Biochemist: The target is indole-3-glycerol-phosphate synthase from Campylobacter: MLIFGHDLIKTPSFIFTHRNFRSEKGAIFCFEYDEKQIKEAKKQGVKFAIFVKEKDEIFLSNALGAEYLIFKDENLAKFGARAAEFYLFDSKILALVKELCHLEKYYEMGVDGVILESFIHLKS

The starting minibinder is: QVTEEELLRRYPSYRRARKRAEFLRQKLAELDASGDTSPEAQELRRDYEAKLARAEQDMAEITEQAEEIQAQRERRHQ

Computed backbone of the complex, before any changes:
């Protein structure tokens, strides 16, 4: 299981932004599903992650090249994990967590990993 | 340190990436065997090659994180 947000585990930075993806080498730019923002991220050649709120966004985000799909809703995450396995998604399925505890639950859900909410930097 | 057997068992994204890579290698082999040099075949080849490179990059990145996690576990048991 992938883990994002542990101090002892090196990973790319995750940056939440609504506009203007700043060039930070290797950073993952996070936003809610928005086709204009997806087009811009692809145009700039940056990796992006989608905060998924609906089932259609799962399939569309994967098809449009999202590196990660991030889920606050656990039932939606389970659905996304099944879809990823069946359709062989490029996108990785992440459960959004407040703490890095009870990780066996997320393993049993079938998600690819967890991301700590506080690890995601808000654009100032 | 982390074996491919462990990656396949514990990392769903690694399993998917490997399956995609196997599929794409097969498709590239079929395209090569066809001898088709048309513009359409060349575009399809580029698409498969790009997708294969993505799958191989994913496997490498997942392996790297898996090895970091394993190293942390070993330190805790020493």
């Amino acid at each position: 299981m992938l883990i994002f947000g542990h101090d002892l585990i090196k990973t790319p930075s995750f940056i939440f932004t609504h506009r203007n993806f700043r060039s930070e080498k290797g950073a993952i730019f996070c936003f809610e599903y928005d086709e204009k923002q997806i087009k811009e991220a692809k145009k700039q050649g940056v990796k992006f992650a989608i905060f998924v709120k609906e089932k259609d966004e799962i399939f569309l985000s994967n098809a449009l090249g999202a590196e990660y799909l991030i889920f606050k809703d656990e039932n939606l995450a389970k659905f996304g994990a099944r879809a990823a396995e069946f359709y062989l998604f490029d996108s990785k399925i992440l459960a959004l967590v407040k703490e890095l505890c009870h990780l066996e639950k997320y393993y049993e859900m079938g998600v690819d990993g967890v991301i700590l909410e506080s690890f995601i930097h808000l654009k100032s | 340190q982390v074996t491919e057997e462990e990656l396949l068992r514990r990392y769903p994204s690694y399993r998917r990436a490997r399956k995609r890579a196997e599929f794409l290698r097969q498709k590239l082999a079929e395209l090569d065997a066809s001898g088709d040099t048309s513009p359409e075949a060349q575009e399809l080849r580029r698409d498969y090659e790009a997708k294969l490179a993505r799958a191989e990059q994913d496997m490498a990145e997942i392996t790297e994180q898996a090895e970091e996690i394993q190293a942390q576990r070993e330190r805790r048991h020493q």

Structural biologist: All structures and binding outcomes here are computed predictions, not measurements.

Biochemist: Is the binder with R16->I predicted to bind worse than the starting design?

Structural biologist: Yes, far worse. The arginine, in binder helix 2, lies against target A84, E85 and L88, hydrogen-bonds to the backbone of F89 and S91, and forms a salt bridge with D112. Isoleucine has neither the reach nor the polar groups for those bonds, which probably explains why the variant cannot be placed reliably. The starting design remains the incumbent.

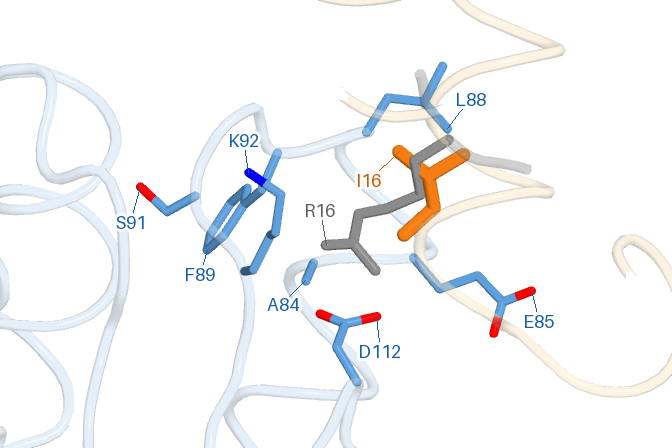
R16->I, with the old side chain gray, the new one orange, and target residues including E85, F89, S91 and D112 blue. Only one of the repeated predictions is pictured each time, with dashes for its possible hydrogen bonds; the text goes by what most predictions agree on, which may be fewer bonds.

Biochemist: Tell me if S13->W/R15->N compromises binding.

Structural biologist: Yes, predicted binding is severely compromised, and no dependable arrangement emerges. In the incumbent's helix 2, S13 sits against target D112 and bonds to it through its backbone, while R15 pairs with target E85. Tryptophan may be too bulky, and asparagine removes a charge, but their effects cannot be separated.

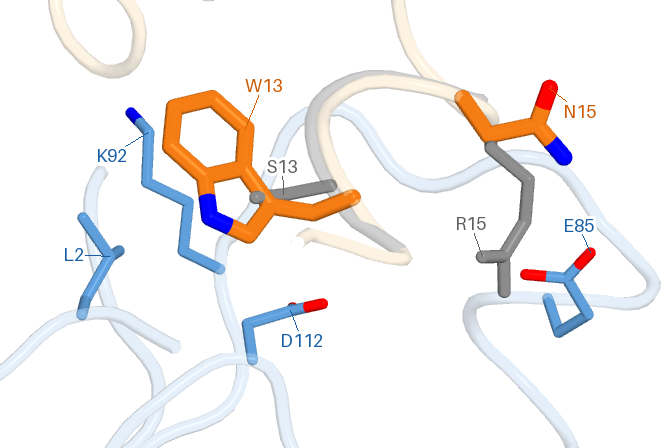
S13->W/R15->N with target L2, E85, K92 and D112.

Biochemist: Can P12->N/R16->N out-bind the incumbent?

Structural biologist: No, it is predicted to fall far short, with its placement uncertain. Binder P12, in helix 2, only grazes target E85 and the loop from G110 to D112. Losing the arginine's network is the likelier cause, since asparagine is short and neutral, though the proline may matter too.

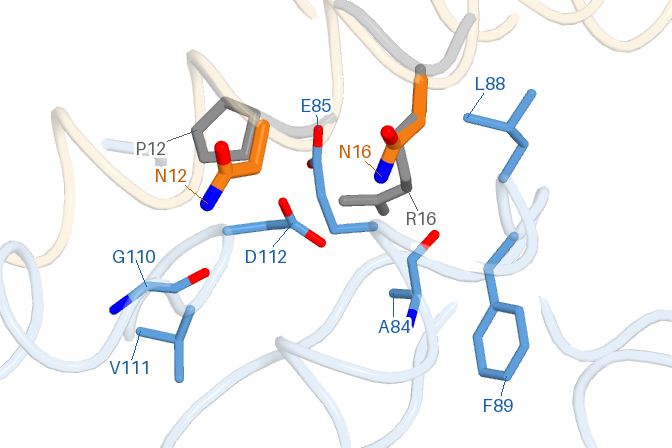
P12->N/R16->N laid onto the earlier design's pose, with target residues including E85, F89 and D112.

Biochemist: Is I62->L worse at binding than the incumbent?

Structural biologist: Yes, it is predicted to be worse. Either side chain reaches from binder helix 3 to target L2. With leucine, however, binder Q65 loses its hydrogen bond to the target's I3 backbone and its contact with I9. New hydrogen bonds from binder R20 and R76, to the target's L88 backbone and H6 respectively, apparently don't compensate. Leucine's different branching may shift how the helix sits.

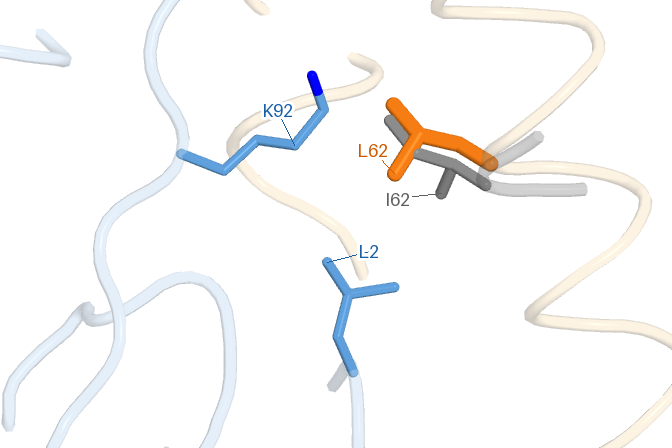
I62->L with target L2 and K92.

Biochemist: Does S13->A compromise binding?

Structural biologist: It doesn't; it strengthens predicted binding, and this design becomes the incumbent. Alanine keeps serine's backbone hydrogen bond and close contact with target D112, so the contacts don't explain the gain. The hydroxyl seems dispensable, and alanine's preference for helices may steady helix 2.

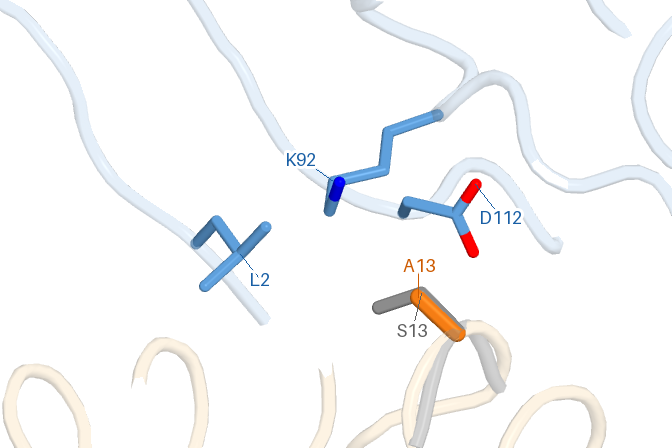
S13->A with target L2, K92 and D112.

Biochemist: Can Y11->L/R16->Y out-bind that incumbent?

Structural biologist: No, it falls far short in the prediction, with no convincing bound position. Binder Y11, in a loop, normally rests on target M1 and L2, and leucine offers them less surface. Tyrosine at 16 cannot reproduce the salt bridge to target D112. Either could hurt, though the result fits the earlier replacements of R16.

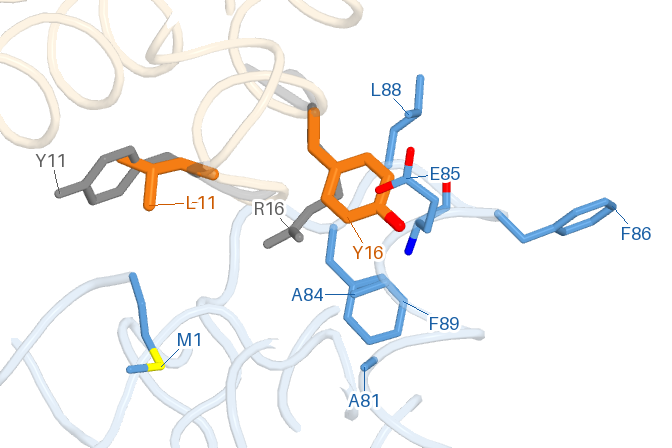
Y11->L/R16->Y laid onto the earlier design's pose, with target residues including M1, E85, L88 and F89.

Biochemist: Is the Q72->L variant a worse binder than the incumbent?

Structural biologist: No, it is predicted to be better, and the change is kept. The glutamine, in helix 3, touches target L8 and hydrogen-bonds to its backbone. Leucine gives up that bond but contacts both L8 and I9, while binder E68 loses contact with I9. A nonpolar side chain plausibly suits this greasy stretch of target loop better.

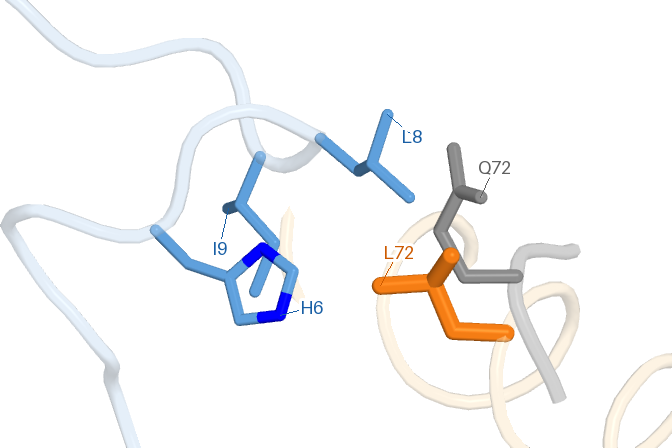
Q72->L with target H6, L8 and I9.

Biochemist: Tell me whether A60->V harms binding.

Structural biologist: No, predicted binding is about the same. Neither alanine nor valine at this helix 3 position makes lasting contact with the target, so the added bulk presumably has nothing to engage. The incumbent keeps alanine.

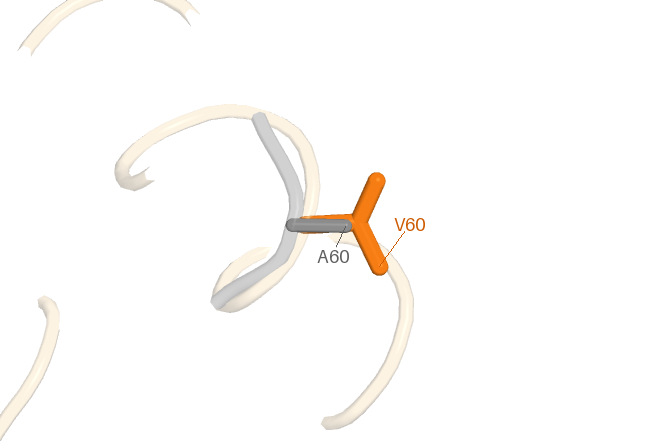
A60->V, with no target residue near enough to draw.

Biochemist: Can R54->K bind more tightly than the incumbent?

Structural biologist: No, they roughly tie in the prediction, so arginine stays. In the incumbent, this helix 3 residue only brushes target D90. Lysine makes a salt bridge with target E67 but also approaches the positive target K92, so attraction and repulsion may cancel. Meanwhile binder A13 gains contact with K92, and binder R16 no longer lies against target E85.

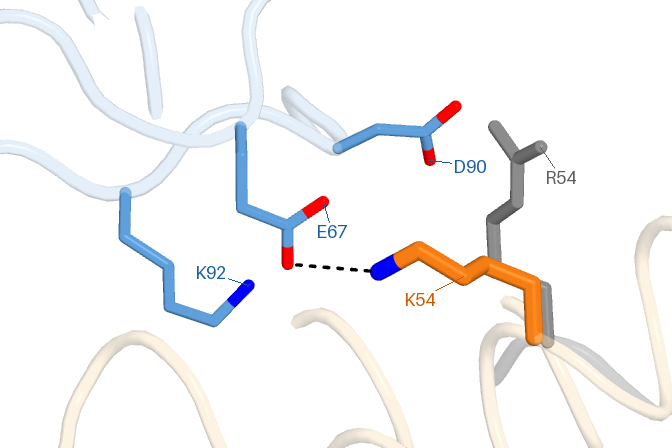
R54->K with target E67, D90 and K92.

Biochemist: Is A13->K worse at binding than the incumbent?

Structural biologist: Yes, it is predicted to be far worse. Lysine retains the contacts with target D112, adds hydrogen bonds to the F89 and D90 backbone, and presses against D90 and K92. But binder R20 loses its own bond to F89 and its packing against D90, and binder K19 loses its salt bridge with target E85. The long side chain seems to compete for a loop that R20 already holds. It is not adopted.

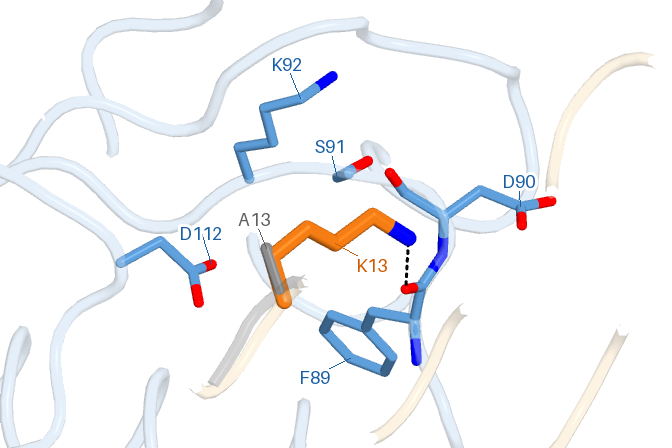
A13->K with target F89, D90, S91, K92 and D112.

Biochemist: Does R76->S compromise binding?

Structural biologist: No, modelled binding is intact, at about the same level. Neither residue at this spot, late in helix 3, engages the target consistently, so the charge appears unnecessary. The incumbent stands.

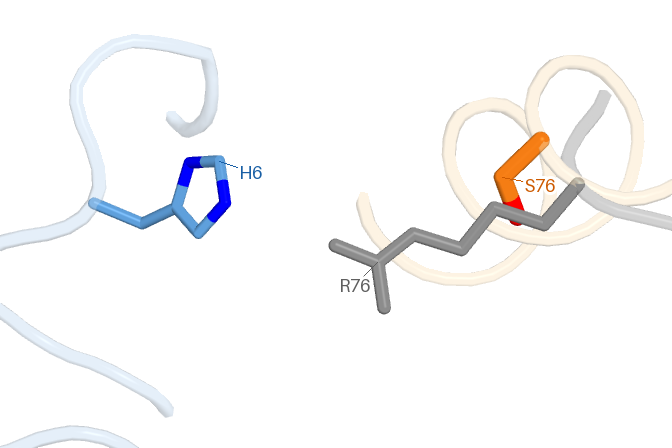
R76->S with target H6.

Biochemist: Can Q65->N out-bind the incumbent?

Structural biologist: No, it is predicted to fall short and is dropped. Both amides, on helix 3, touch target L2 and hydrogen-bond to the I3 backbone, but only glutamine also reaches I9. Binder I69 loses I9 too, although binder E68 gains it, and binder R16 and K19 each lose an interaction with target E85. Holding the same bond with a shorter side chain may pull the binder into a poorer fit.

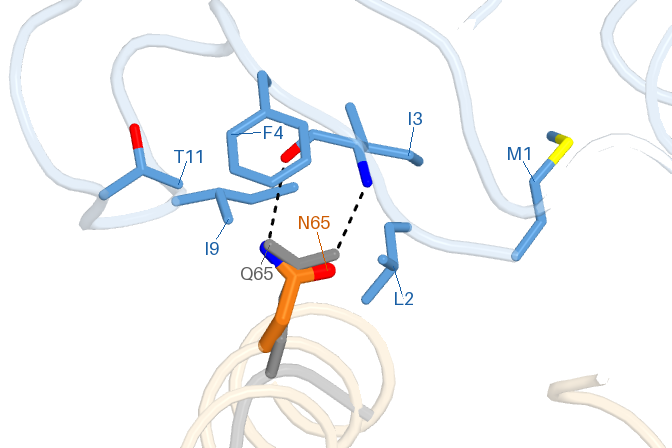
Q65->N with target residues including L2, I3 and I9.

Biochemist: Does R20->V/I62->F bind worse than the incumbent?

Structural biologist: Yes, far worse by prediction, and neither change is kept. Binder R20, in helix 2, lies along target L88 and D90, bonds to the F89 backbone and pairs with D90's charge. Valine merely skims L88. Phenylalanine at 62 keeps target L2 and adds K92, while binder R10, Y11 and I69 lose interactions with target M1, L2 and I3, respectively. The missing arginine is a likely cause, but the bulky ring may contribute.

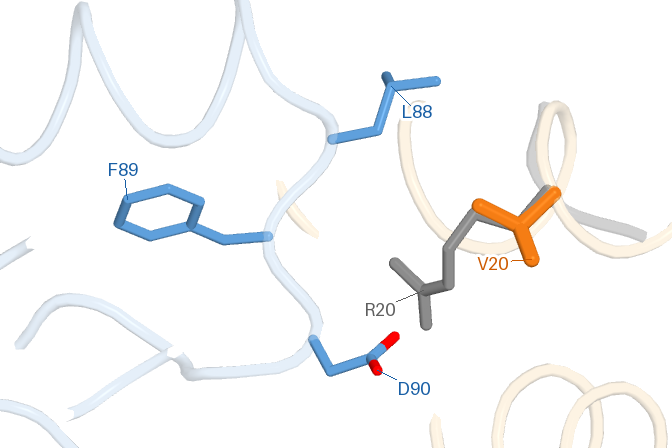
R20->V with target L88, F89 and D90.

Biochemist: Tell me if R10->D/E68->Q compromises binding.

Structural biologist: It doesn't; predicted binding strengthens, and both changes join the incumbent. In helix 1, aspartate preserves arginine's backbone-to-backbone bond with target M1 and its contact with Y107, and adds a hydrogen bond to that tyrosine. In helix 3, glutamine keeps glutamate's bond to the target's K10 backbone and now nestles against I9 and K10. Binder R54 also settles against target D90. Either change, or both, could supply the gain.

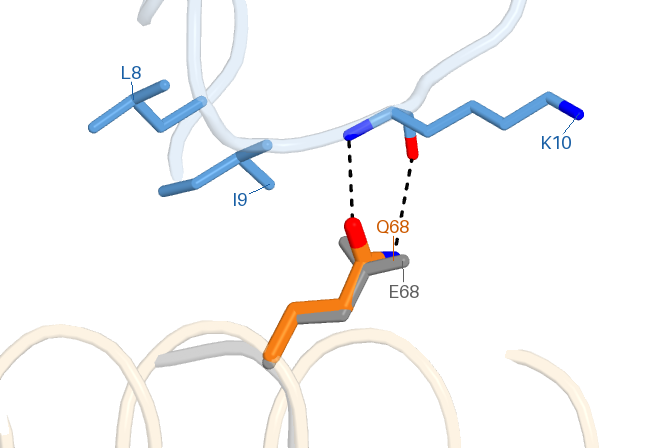
E68->Q with target L8, I9 and K10.

Biochemist: Can Y11->M out-bind this incumbent?

Structural biologist: No, its computed binding falls short, so tyrosine stays. Methionine still touches target M1 and L2, but binder D10 loses its backbone bond to M1, binder R15 its salt bridge to target E85, and binder R54 its packing against target D90. The rigid ring may position the binder's loop better than a flexible chain does.

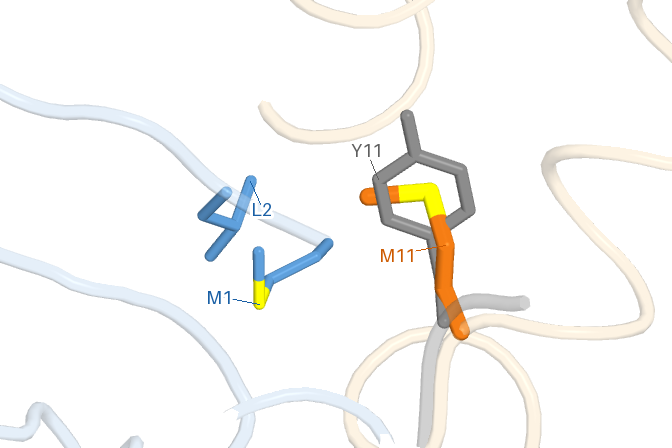
Y11->M with target M1 and L2.

Biochemist: Is I62->V worse at binding than the incumbent?

Structural biologist: No, it is predicted to be about equivalent, and isoleucine is retained. Valine maintains the contact with target L2, while binder A13 gains target K92 and binder I69 loses target I9. Valine and isoleucine both branch at the beta carbon, which may be why valine is tolerated where leucine is not.

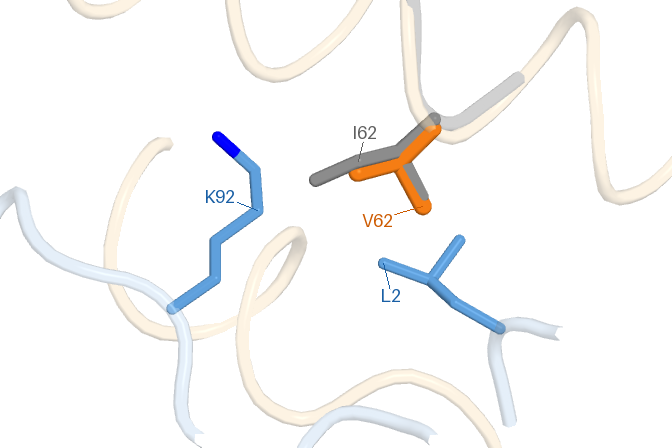
I62->V with target L2 and K92.

Biochemist: Which design is best overall?

Structural biologist: The one carrying R10->D/S13->A/E68->Q/Q72->L. It is predicted to bind far better than the start, with a confidently modelled interface. Its sequence is: QVTEEELLRDYPAYRRARKRAEFLRQKLAELDASGDTSPEAQELRRDYEAKLARAEQDMAEITEQAEQIQALRERRHQ

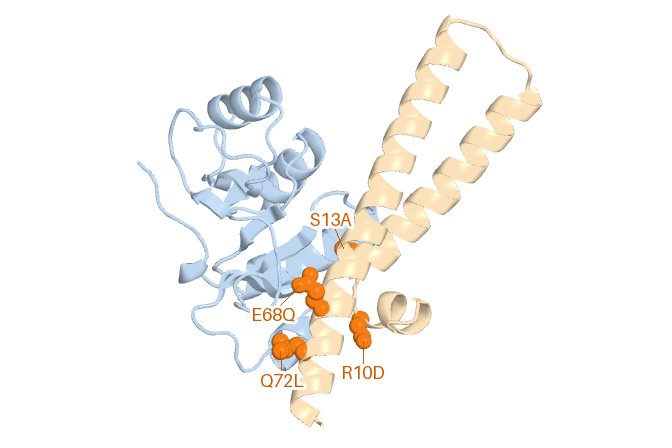
The whole final complex, with the target pale blue, the binder pale orange, and side chains that differ from the start as orange spheres.

Biochemist: What does this target want from a binder?

Structural biologist: The predictions favor long, positive side chains on helix 2, facing target E85, D90 and D112. Binder R16 has the clearest support, with R15, K19 and R20 supplying further salt bridges. Position 13 does best small, as alanine.

Along the target's N-terminal stretch, they favor nonpolar packing combined with hydrogen bonds to its backbone. On the binder, that means tyrosine at 11, isoleucine or valine at 62, glutamine at 65 and leucine at 72, with I69 also in contact. Aspartate at 10 and glutamine at 68 are favored as a pair. Binder positions 54, 60 and 76 tolerate the replacements tried.

The predictions argue against replacing R16, putting a large residue at 13, shortening Q65, or using methionine at 11 or leucine at 62. Removing R20 looks risky too, though that change is never isolated. Added contacts at one position are best judged alongside what its neighbors lose.